# Minibinder design review: bacterial mannose-6-phosphate isomerase

The target is bacterial mannose-6-phosphate isomerase.

Target sequence: MEHDVRPWGEYWVLGNASTHKVKRILVNPGGRLSLQYHFKRSEVWTIIEGIGTITINNNIQDYCPGQVAQIPQGAHHRIENKTNNPLIFIEVQYGTYFGEDDIVRVEDDYNRK

Starting minibinder: MTEEDRMFRALVGPMVRVSEDPSADVIREMEREVRPQRRYARRSGSEAARIFLAVGELVLREAKRRRQ

Computed backbone of the complex, before any changes:
């Protein structure tokens, strides 16, 4: 199982197929992902544990376990853990291409390329 | 196409629909889609299948809670 560590937490790749890619993502207390968008995929985020503050374009909303956020292709999006507990969610990517080079980071707390 | 791919494709749509509209009809649709995936997950050695089933079950439980 593919596993990667990032400044805000870590993720595991649970499935990787031609039509979709599935990750389990852990966001540390106080962590947030970059505000980003991508051209070639859409995503569905399902909260498993904790509370995620999710930005999708101009909308910011809290999501709790069992709630689902749909991220259309091209939408600016970010998830943040504003709590003192772990945030765990499942990210499902679907579209034509899932490479990391399709990601455009608009705001990045960790000054990545 | 693998069985995991079929499971994933079968559940993502219903999960989105029931989270947006937890009406009885949409919940029943989700329940119909989950049922065969329980059988696959029980027989499978795939950690991914077990986790994804658990996700679907959680979404369904939350939708039922919201309907109350």
């Amino acid at each position: 199982m593919e596993h990667d560590v990032r400044p805000w937490g870590e993720y595991w790749v649970l499935g990787n197929a031609s039509t979709h890619k599935v990750k389990r993502i852990l966001v540390n207390p106080g962590g947030r992902l970059s505000l980003q968008y991508h051209f070639k995929r859409s995503e569905v985020w399902t909260i498993i544990e904790g509370i995620g503050t999710i930005t999708i374009n101009n909308n910011i909303q809290d999501y709790c376990p069992g709630q689902v956020a749909q991220i259309p292709q091209g939408a600016h999006h970010r998830i943040e853990n504003k709590t003192n507990n772990p945030l765990i969610f499942i990210e499902v990517q679907y579209g034509t291409y899932f490479g990391e080079d399709d990601i455009v980071r608009v705001e990045d707390d960790y000054n990545r390329k | 196409m693998t069985e995991e791919d079929r499971m994933f494709r079968a559940l993502v749509g219903p999960m989105v629909r029931v989270s947006e509209d937890p009406s009885a009809d949409v919940i029943r649709e989700m329940e119909r889609e989950v049922r065969p995936q329980r059988r696959y997950a029980r027989r499978s050695g795939s950690e991914a299948a077990r986790i994804f089933l658990a996700v679907g079950e959680l979404v369904l439980r939350e939708a039922k809670r919201r309907r109350q």

All structures and binding outcomes here are computed predictions, not measurements.

## Target His20 and the Val68 strand

According to the prediction, the Asp5His variant binds the target worse than the starting design. Binder Asp5, on helix 1, rests against target His20 and hydrogen bonds to it. With histidine there, the binder cannot be placed reliably. A small carboxylate probably suits this partner better than a bulkier, mostly neutral ring. The starting design remains the current lead.

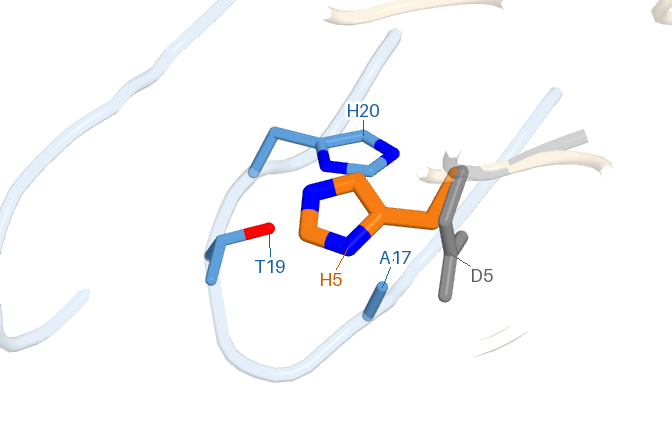
Asp5His, laid onto the earlier pose near target Thr19 and His20, with the old side chain gray, the new one orange and target residues blue. Throughout, dashed lines are the polar contacts of just the one model drawn; some don't hold up in repeat predictions, and the text doesn't count them.

The Val59Tyr replacement reduces predicted affinity for the target. Binder Val59, on helix 3, lies against target Gly66 and Val68, whereas the variant has no dependable binding pose. Glycine lets a helix approach closely, which may leave too little room for a tyrosine ring.

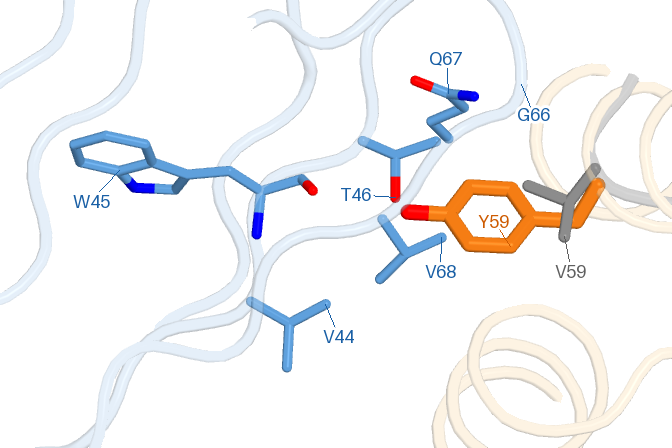
Val59Tyr, laid onto the earlier pose near target Thr46, Gly66 and Val68.

For the Phe8Asp variant, the computed binding affinity declines. Binder Phe8, on helix 1, covers target His20, Val22 and Val92. Aspartate takes away that broad nonpolar face and offers a charge to the valines, which plausibly explains why the model cannot settle on a complex.

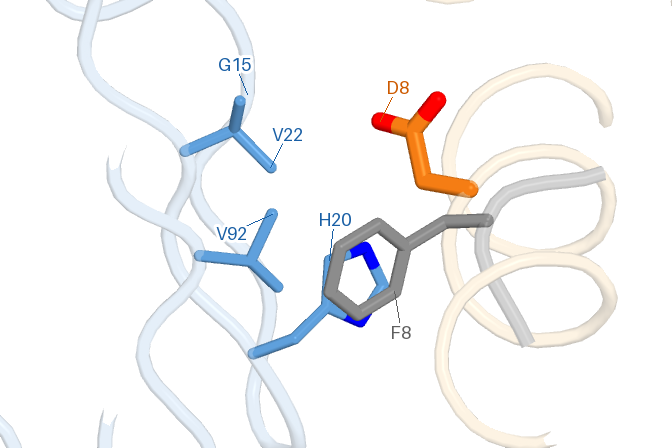
Phe8Asp with target His20, Val22 and Val92.

Phe8Ile is modeled next, and it appears to impair binding to the target. Again the binder's placement is uncertain. Isoleucine is hydrophobic, but it is shorter and branches near the backbone, so it may not span target His20, Val22 and Val92 as phenylalanine does. Shape seems to matter here along with nonpolar character.

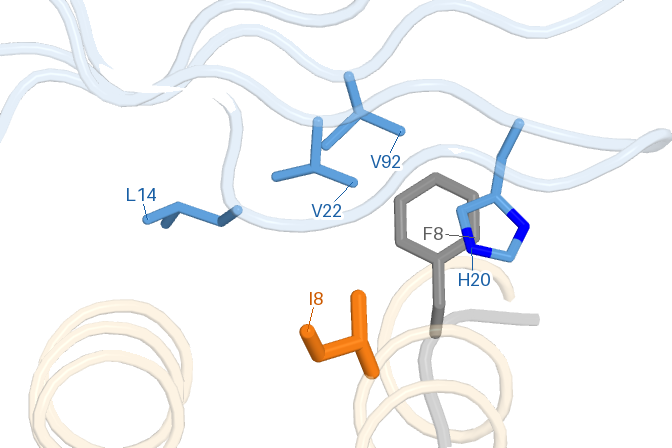
Phe8Ile with target Leu14, His20, Val22 and Val92.

The Val16Leu/Ser19Asn/Asp21Pro variant should, by prediction, bind less tightly than the current lead. On binder helix 1, Val16 touches target Val44 and Ser19 touches target Val68, while binder Asp21 sits in a loop with no lasting contact. The variant yields no trustworthy pose. A longer leucine could crowd the interface and proline could constrain the loop, but the replacements cannot be judged separately.

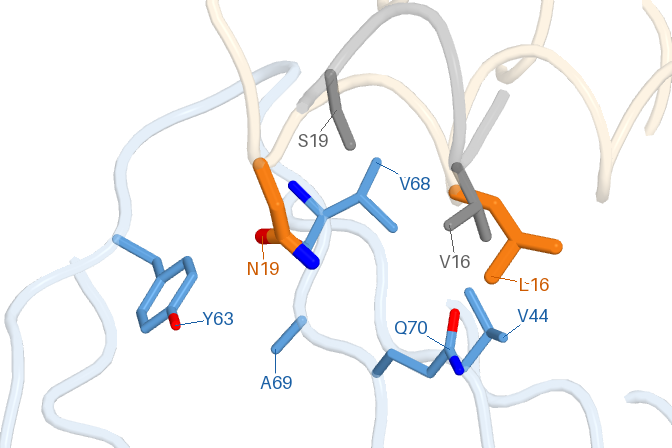
Val16Leu and Ser19Asn, laid onto the earlier pose near target Val44, Val68 and Gln70.

According to the prediction, the Ser19Asn/Val59Ala/Glu62Asn variant binds better than the current lead. Binder Asn19 keeps serine's contact with target Val68 and adds a hydrogen bond to its backbone, a natural partner for an amide. On helix 3, Ala59 only grazes target Gly66 and Val68, and Asn62 stays against Gly66 as glutamate did.

Elsewhere, binder Glu4 gains packing and a hydrogen bond with target His20, and binder Asp5 bonds to target Thr19. Binder Val12, Val16 and Leu58 leave target Val92, Val44 and Ile48, respectively, suggesting that the binder reseats slightly. No single replacement can take the credit, and Ser19Asn was also part of the preceding variant. All three are carried forward in the new lead.

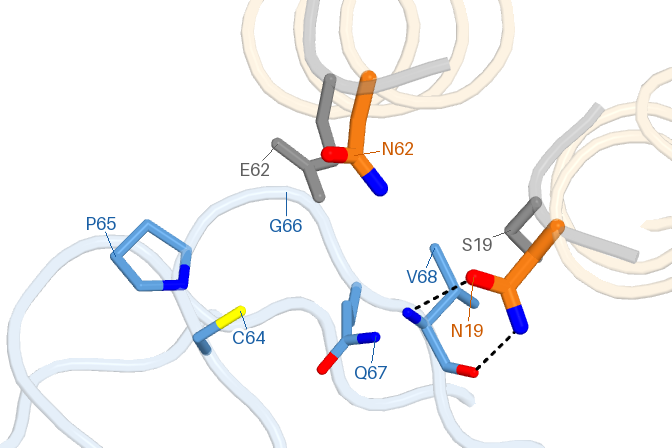
Ser19Asn and Glu62Asn with target Pro65, Gly66, Gln67 and Val68.

## Binder helices 3 and 2

The Ile51Ala replacement greatly enhances predicted affinity for the target. Binder Ile51, on helix 3, presses against target Leu14 and Ile90, which alanine scarcely reaches. Less hydrophobic contact would ordinarily be a cost, so the contacts alone do not explain the gain. One possibility is that isoleucine props the helix away from the target's sheet and alanine lets it settle. Ala51 joins the current lead.

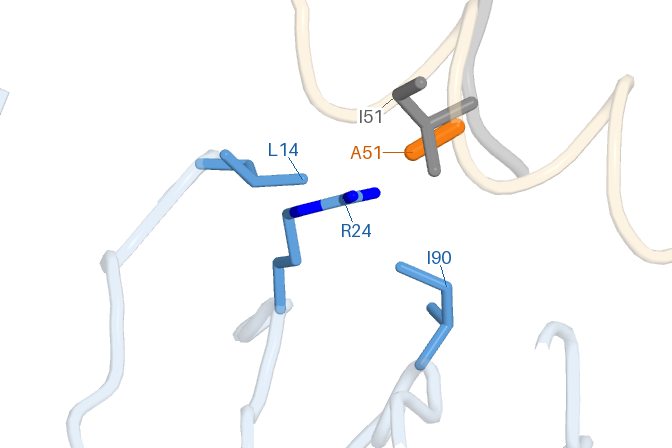
Ile51Ala with target Leu14, Arg24 and Ile90.

For the Ala54Leu variant, the modeled binding affinity declines. Binder Ala54, on helix 3, has no regular target contact, whereas leucine reaches target Ile48. Binder Ala48 also gains a backbone hydrogen bond with target Leu14, and binder Ala51 meets target Ile90. However, binder Phe8 trades target Val22 for Tyr94, binder Val12 loses Tyr94, and binder Leu58 leaves target Gly66. The added bulk seems to buy a local contact by disturbing the wider fit.

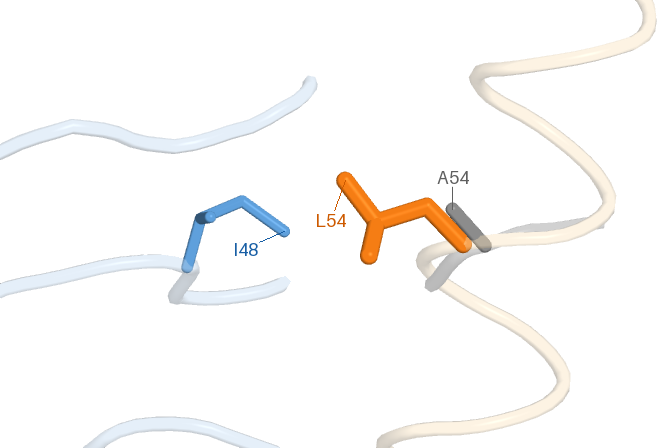
Ala54Leu with target Ile48.

When Gln37Phe is modeled, it appears to enhance binding to the target. Neither side chain at this helix 2 position makes steady contact with the target. The gains are on helix 1, where binder Asp5 hydrogen bonds to target Ser18 and His20, and binder Met15 meets target Thr46. Phenylalanine might alter how the binder's own helices fit together, but the contacts do not establish a cause. Phe37 is kept in the current lead.

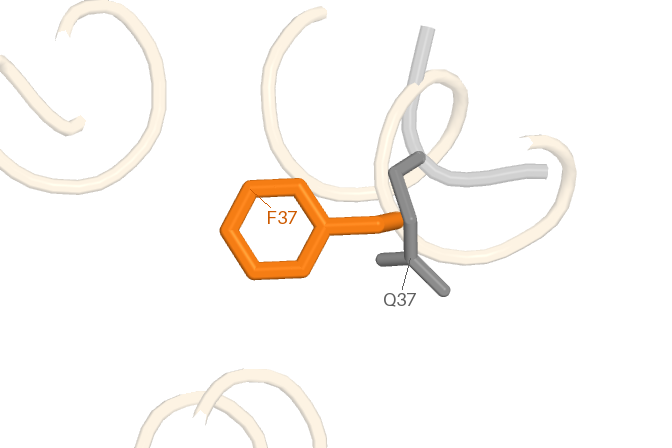
Gln37Phe, with no target residue close enough to be drawn.

## The target's sheet and its Gly66 edge

The Val12Phe/Phe52Trp/Asn62Ser variant is expected to bind less tightly than the current lead. Binder Phe12, on helix 1, adds target Val92 to valine's contact with Tyr94. On helix 3, Trp52 adds target Val44 to phenylalanine's contact with Val92, and Ser62 remains on target Gly66. Meanwhile, binder Phe8 loses Val92 and binder Met15 loses target Thr46. The enlarged rings may compete with Phe8 for the same surface, although no replacement is isolated.

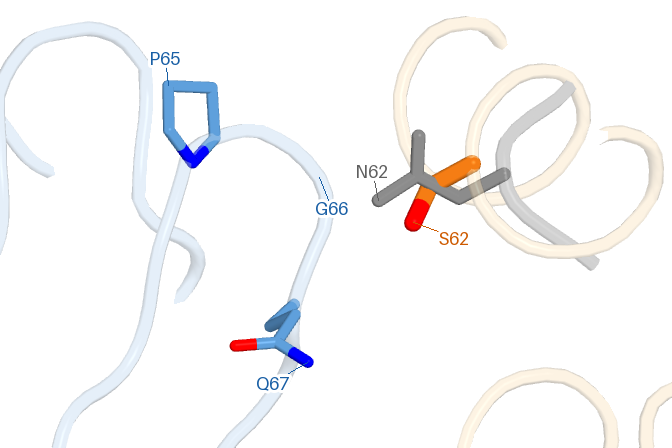
Asn62Ser with target Pro65, Gly66 and Gln67.

According to the prediction, the Val16Thr/Asn19His/Leu58Gly variant binds far worse than the current lead. In the lead, binder Val16 touches target Gln70, Asn19 bonds to the backbone of target Val68, and Leu58 covers target Gly66. The variant cannot be positioned with any confidence. Threonine adds polarity, histidine changes the hydrogen-bonding geometry, and glycine removes a side chain while tending to loosen a helix. Any of these could contribute.

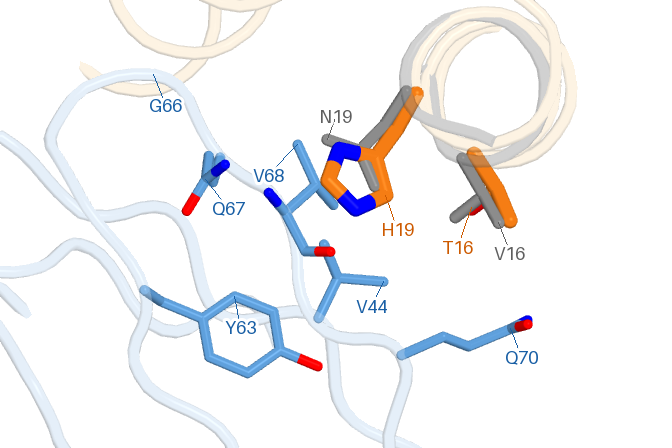
Val16Thr and Asn19His, laid onto the earlier pose near target Val44, Val68 and Gln70.

The Ala54Leu replacement, now made in the lead that carries Phe37, sharply reduces predicted affinity. Leucine again reaches target Ile48 where alanine had no steady partner, and binder Ala51 again meets target Ile90. Binder Met15 moves from target Thr46 to Val44, binder Phe8 loses target Val92, and binder Asp5 loses its bond to target His20. In both backgrounds, extra bulk here on helix 3 seems to unseat helix 1.

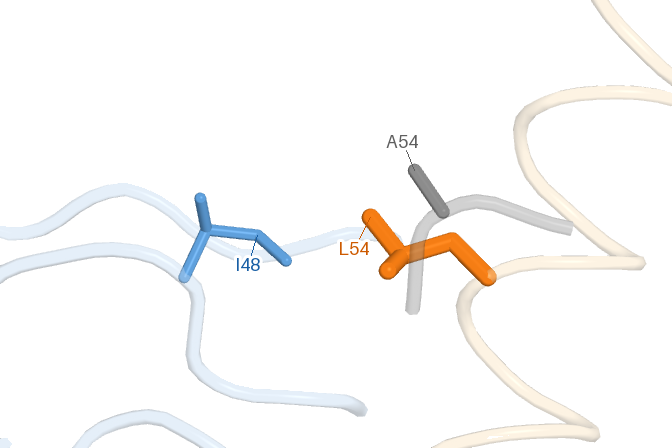
Ala54Leu with target Ile48.

## Along binder helix 1

For the Arg9Leu variant, the computed binding affinity holds about steady. Binder Arg9 has no persistent target contact, and leucine only brushes target Thr19 and Tyr94. The position probably lies too near the rim for a hydrophobic side chain to bury much surface. The current lead keeps Arg9.

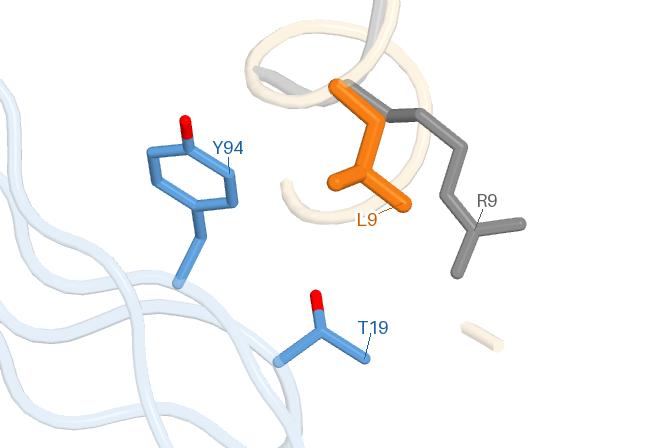
Arg9Leu with target Thr19 and Tyr94.

Phe8Tyr, as modeled, appears to impair binding severely. The binder's ring still touches target His20 and Val22 but no longer reaches Val92. Binder Asp5 also loses its bond to target Ser18, and binder Met15 leaves target Thr46. The added hydroxyl is probably hard to accommodate beside the valines. Taken with aspartate and isoleucine, this suggests that the site needs both phenylalanine's shape and its nonpolar tip.

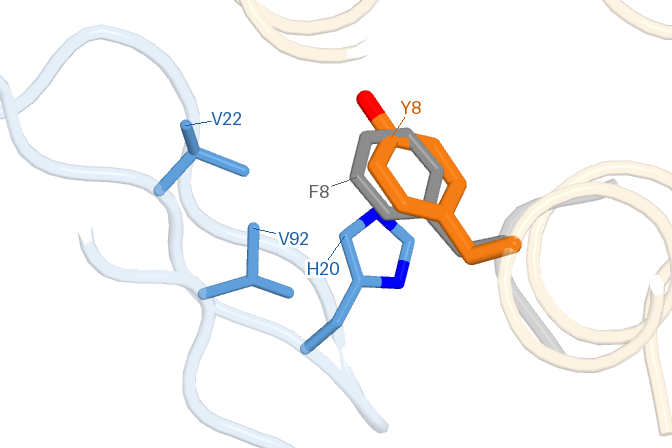
Phe8Tyr with target His20, Val22 and Val92.

The Glu4Asp/Arg9Pro/Glu20Ala variant should, in the model, bind less tightly than the current lead. Binder Asp4 touches target His20 as glutamate did, Pro9 just skims target Thr19, and binder position 20 stays free of steady contacts. Binder Val12 gains target Val44, but the Asp5 bond to target His20 disappears, as do the contacts of binder Phe8 with target Val92 and binder Met15 with target Thr46. Proline lacks the backbone NH that a helix relies on, making it a plausible but unproven cause.

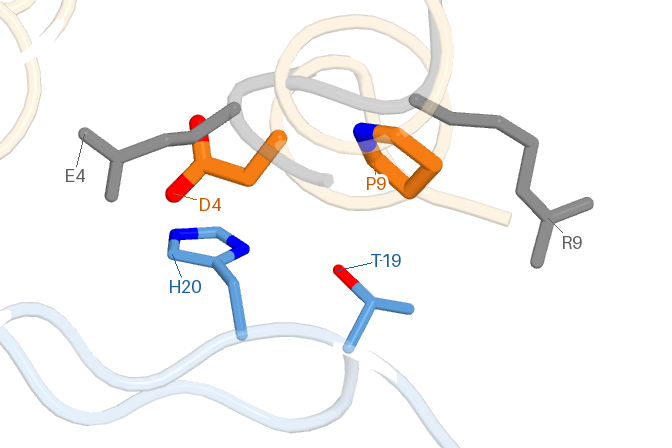
Glu4Asp and Arg9Pro with target Thr19 and His20.

According to the prediction, the Val12Tyr variant binds far worse than the current lead. Binder Val12 touches target Tyr94. Tyrosine keeps that contact, extends to target Val44 and Val92, and hydrogen bonds to target Ser42, yet binder Asp5 loses its bond to target His20. As may also happen in the Phe12 variant, a large ring seems to gain its own contacts at the expense of the helix's overall fit.

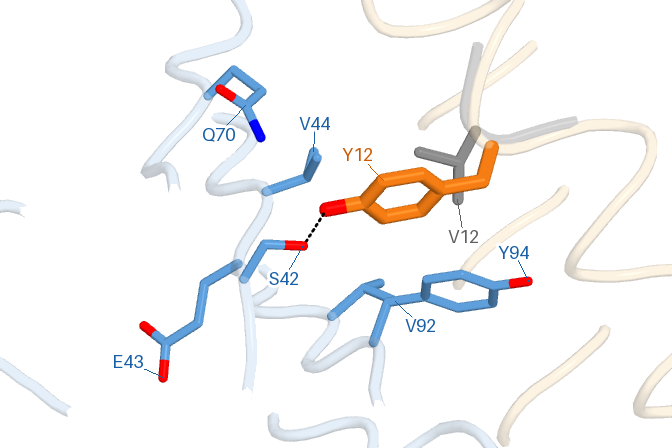
Val12Tyr with target Ser42, Val44, Val92 and Tyr94.

## Binder helix 2 and the target's Thr46 and Gly66 region

The Ala24Pro replacement is essentially neutral with respect to predicted affinity. Neither residue at this helix 2 position holds a target contact, and the only gain is binder Leu58 reaching target Pro65. Proline is often tolerated near the start of a helix, which may apply here. The current lead retains Ala24.

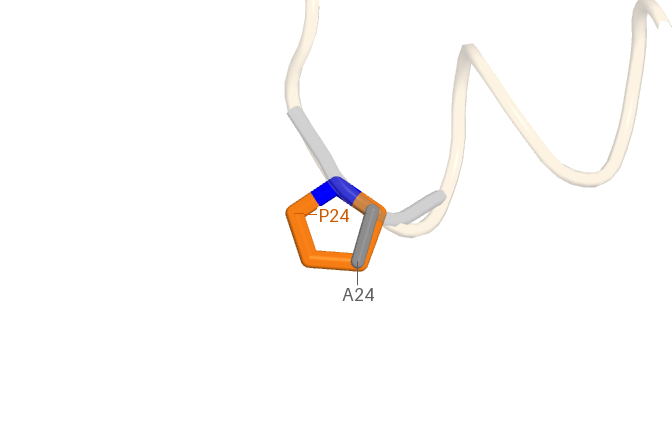
Ala24Pro, with no target residue near enough to be drawn.

For the Met15Arg variant, the expected binding affinity declines steeply. Binder Met15, on helix 1, lies across target Thr46 and Val68. Arginine hydrogen bonds to Thr46 but gives up that packing, and binder Asp5 loses its bond to target His20. The new bond probably cannot repay the cost of bringing a charge onto a largely nonpolar surface.

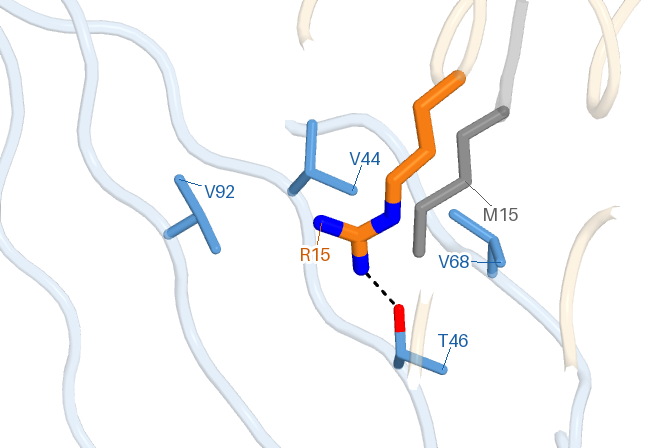
Met15Arg with target Val44, Thr46, Val68 and Val92.

In the model, Glu20Ser/Phe52Lys/Leu58Phe appears to impair binding heavily. Binder position 20 still has no steady partner. On helix 3, Lys52 takes phenylalanine's place against target Val92, while Phe58 extends leucine's contact with target Gly66 to Ile48 and Pro65. Binder Arg9 gains target Tyr94 and binder Val12 gains target Val44, but binder Glu4 leaves target His20, and binder Asp5 loses its bond to target Ser18 and its packing against Thr19. A charge beside Val92 or extra bulk at binder position 58 could be responsible, and this variant does not separate them.

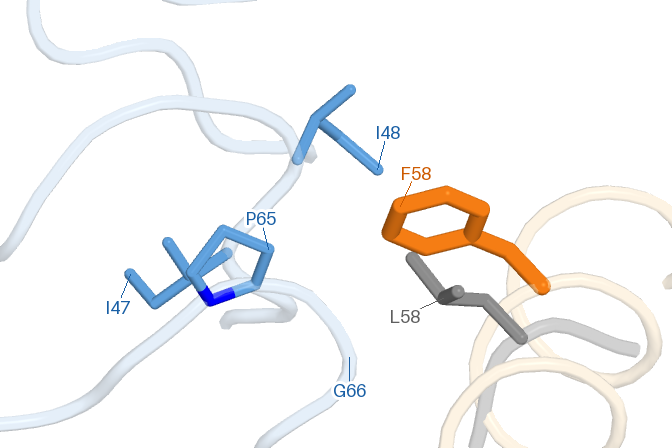
Leu58Phe with target Ile48, Pro65 and Gly66.

## What the target wants from a binder

The best design overall carries Ser19Asn/Gln37Phe/Ile51Ala/Val59Ala/Glu62Asn. It is predicted to bind far better than the starting design, with a confidently modeled interface.

Final sequence: MTEEDRMFRALVGPMVRVNEDPSADVIREMEREVRPFRRYARRSGSEAARAFLAVGELALRNAKRRRQ

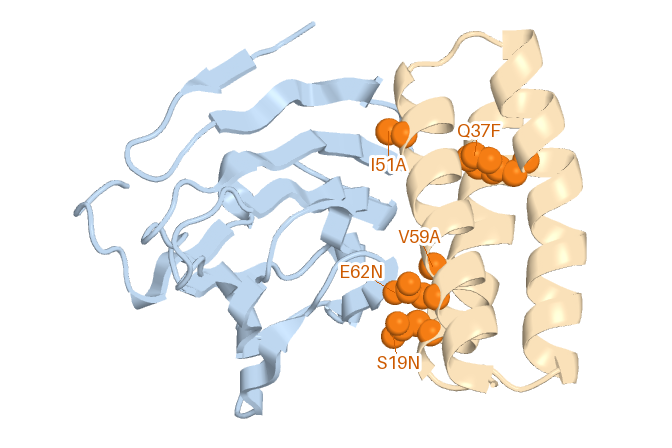
The whole final complex, with the target pale blue, the binder pale orange and side chains that differ from the start as orange spheres.

The predictions favor a nonpolar center with polar contacts at both ends of binder helix 1. At one end, binder Asp5 hydrogen bonds to target Ser18, Thr19 and His20, supported by binder Glu4 against His20. At the other, binder Asn19 bonds to the backbone of target Val68, although its benefit is never isolated. Between them, the models prefer phenylalanine at binder position 8 over target His20, Val22 and Val92, compact valine at 12 against target Tyr94, and flexible, uncharged methionine at 15 over target Thr46 and Val68. Binder Val16 rests on target Gln70.

On helix 3, binder Phe52 covers target Val92, and binder Val55, never varied, covers target Thr46, Ile48 and Ile90. Binder Glu47 and Ala48 meet target Leu14 and Val22, respectively, while binder Leu58 and Asn62 lie against target Gly66. The predictions favor small side chains around these contacts: alanine at binder positions 51 and 54 and, less certainly, at 59. They also favor Phe37, apparently through an indirect effect.

The replacements to avoid, by these predictions, are histidine at binder position 5, aspartate, isoleucine or tyrosine at 8, arginine at 15, and added bulk at 12, 54 or 59. A new contact is best judged by what it displaces, since the variants predicted to bind worse repeatedly pull binder Asp5 from target His20, binder Phe8 from target Val92, or binder Met15 from target Thr46.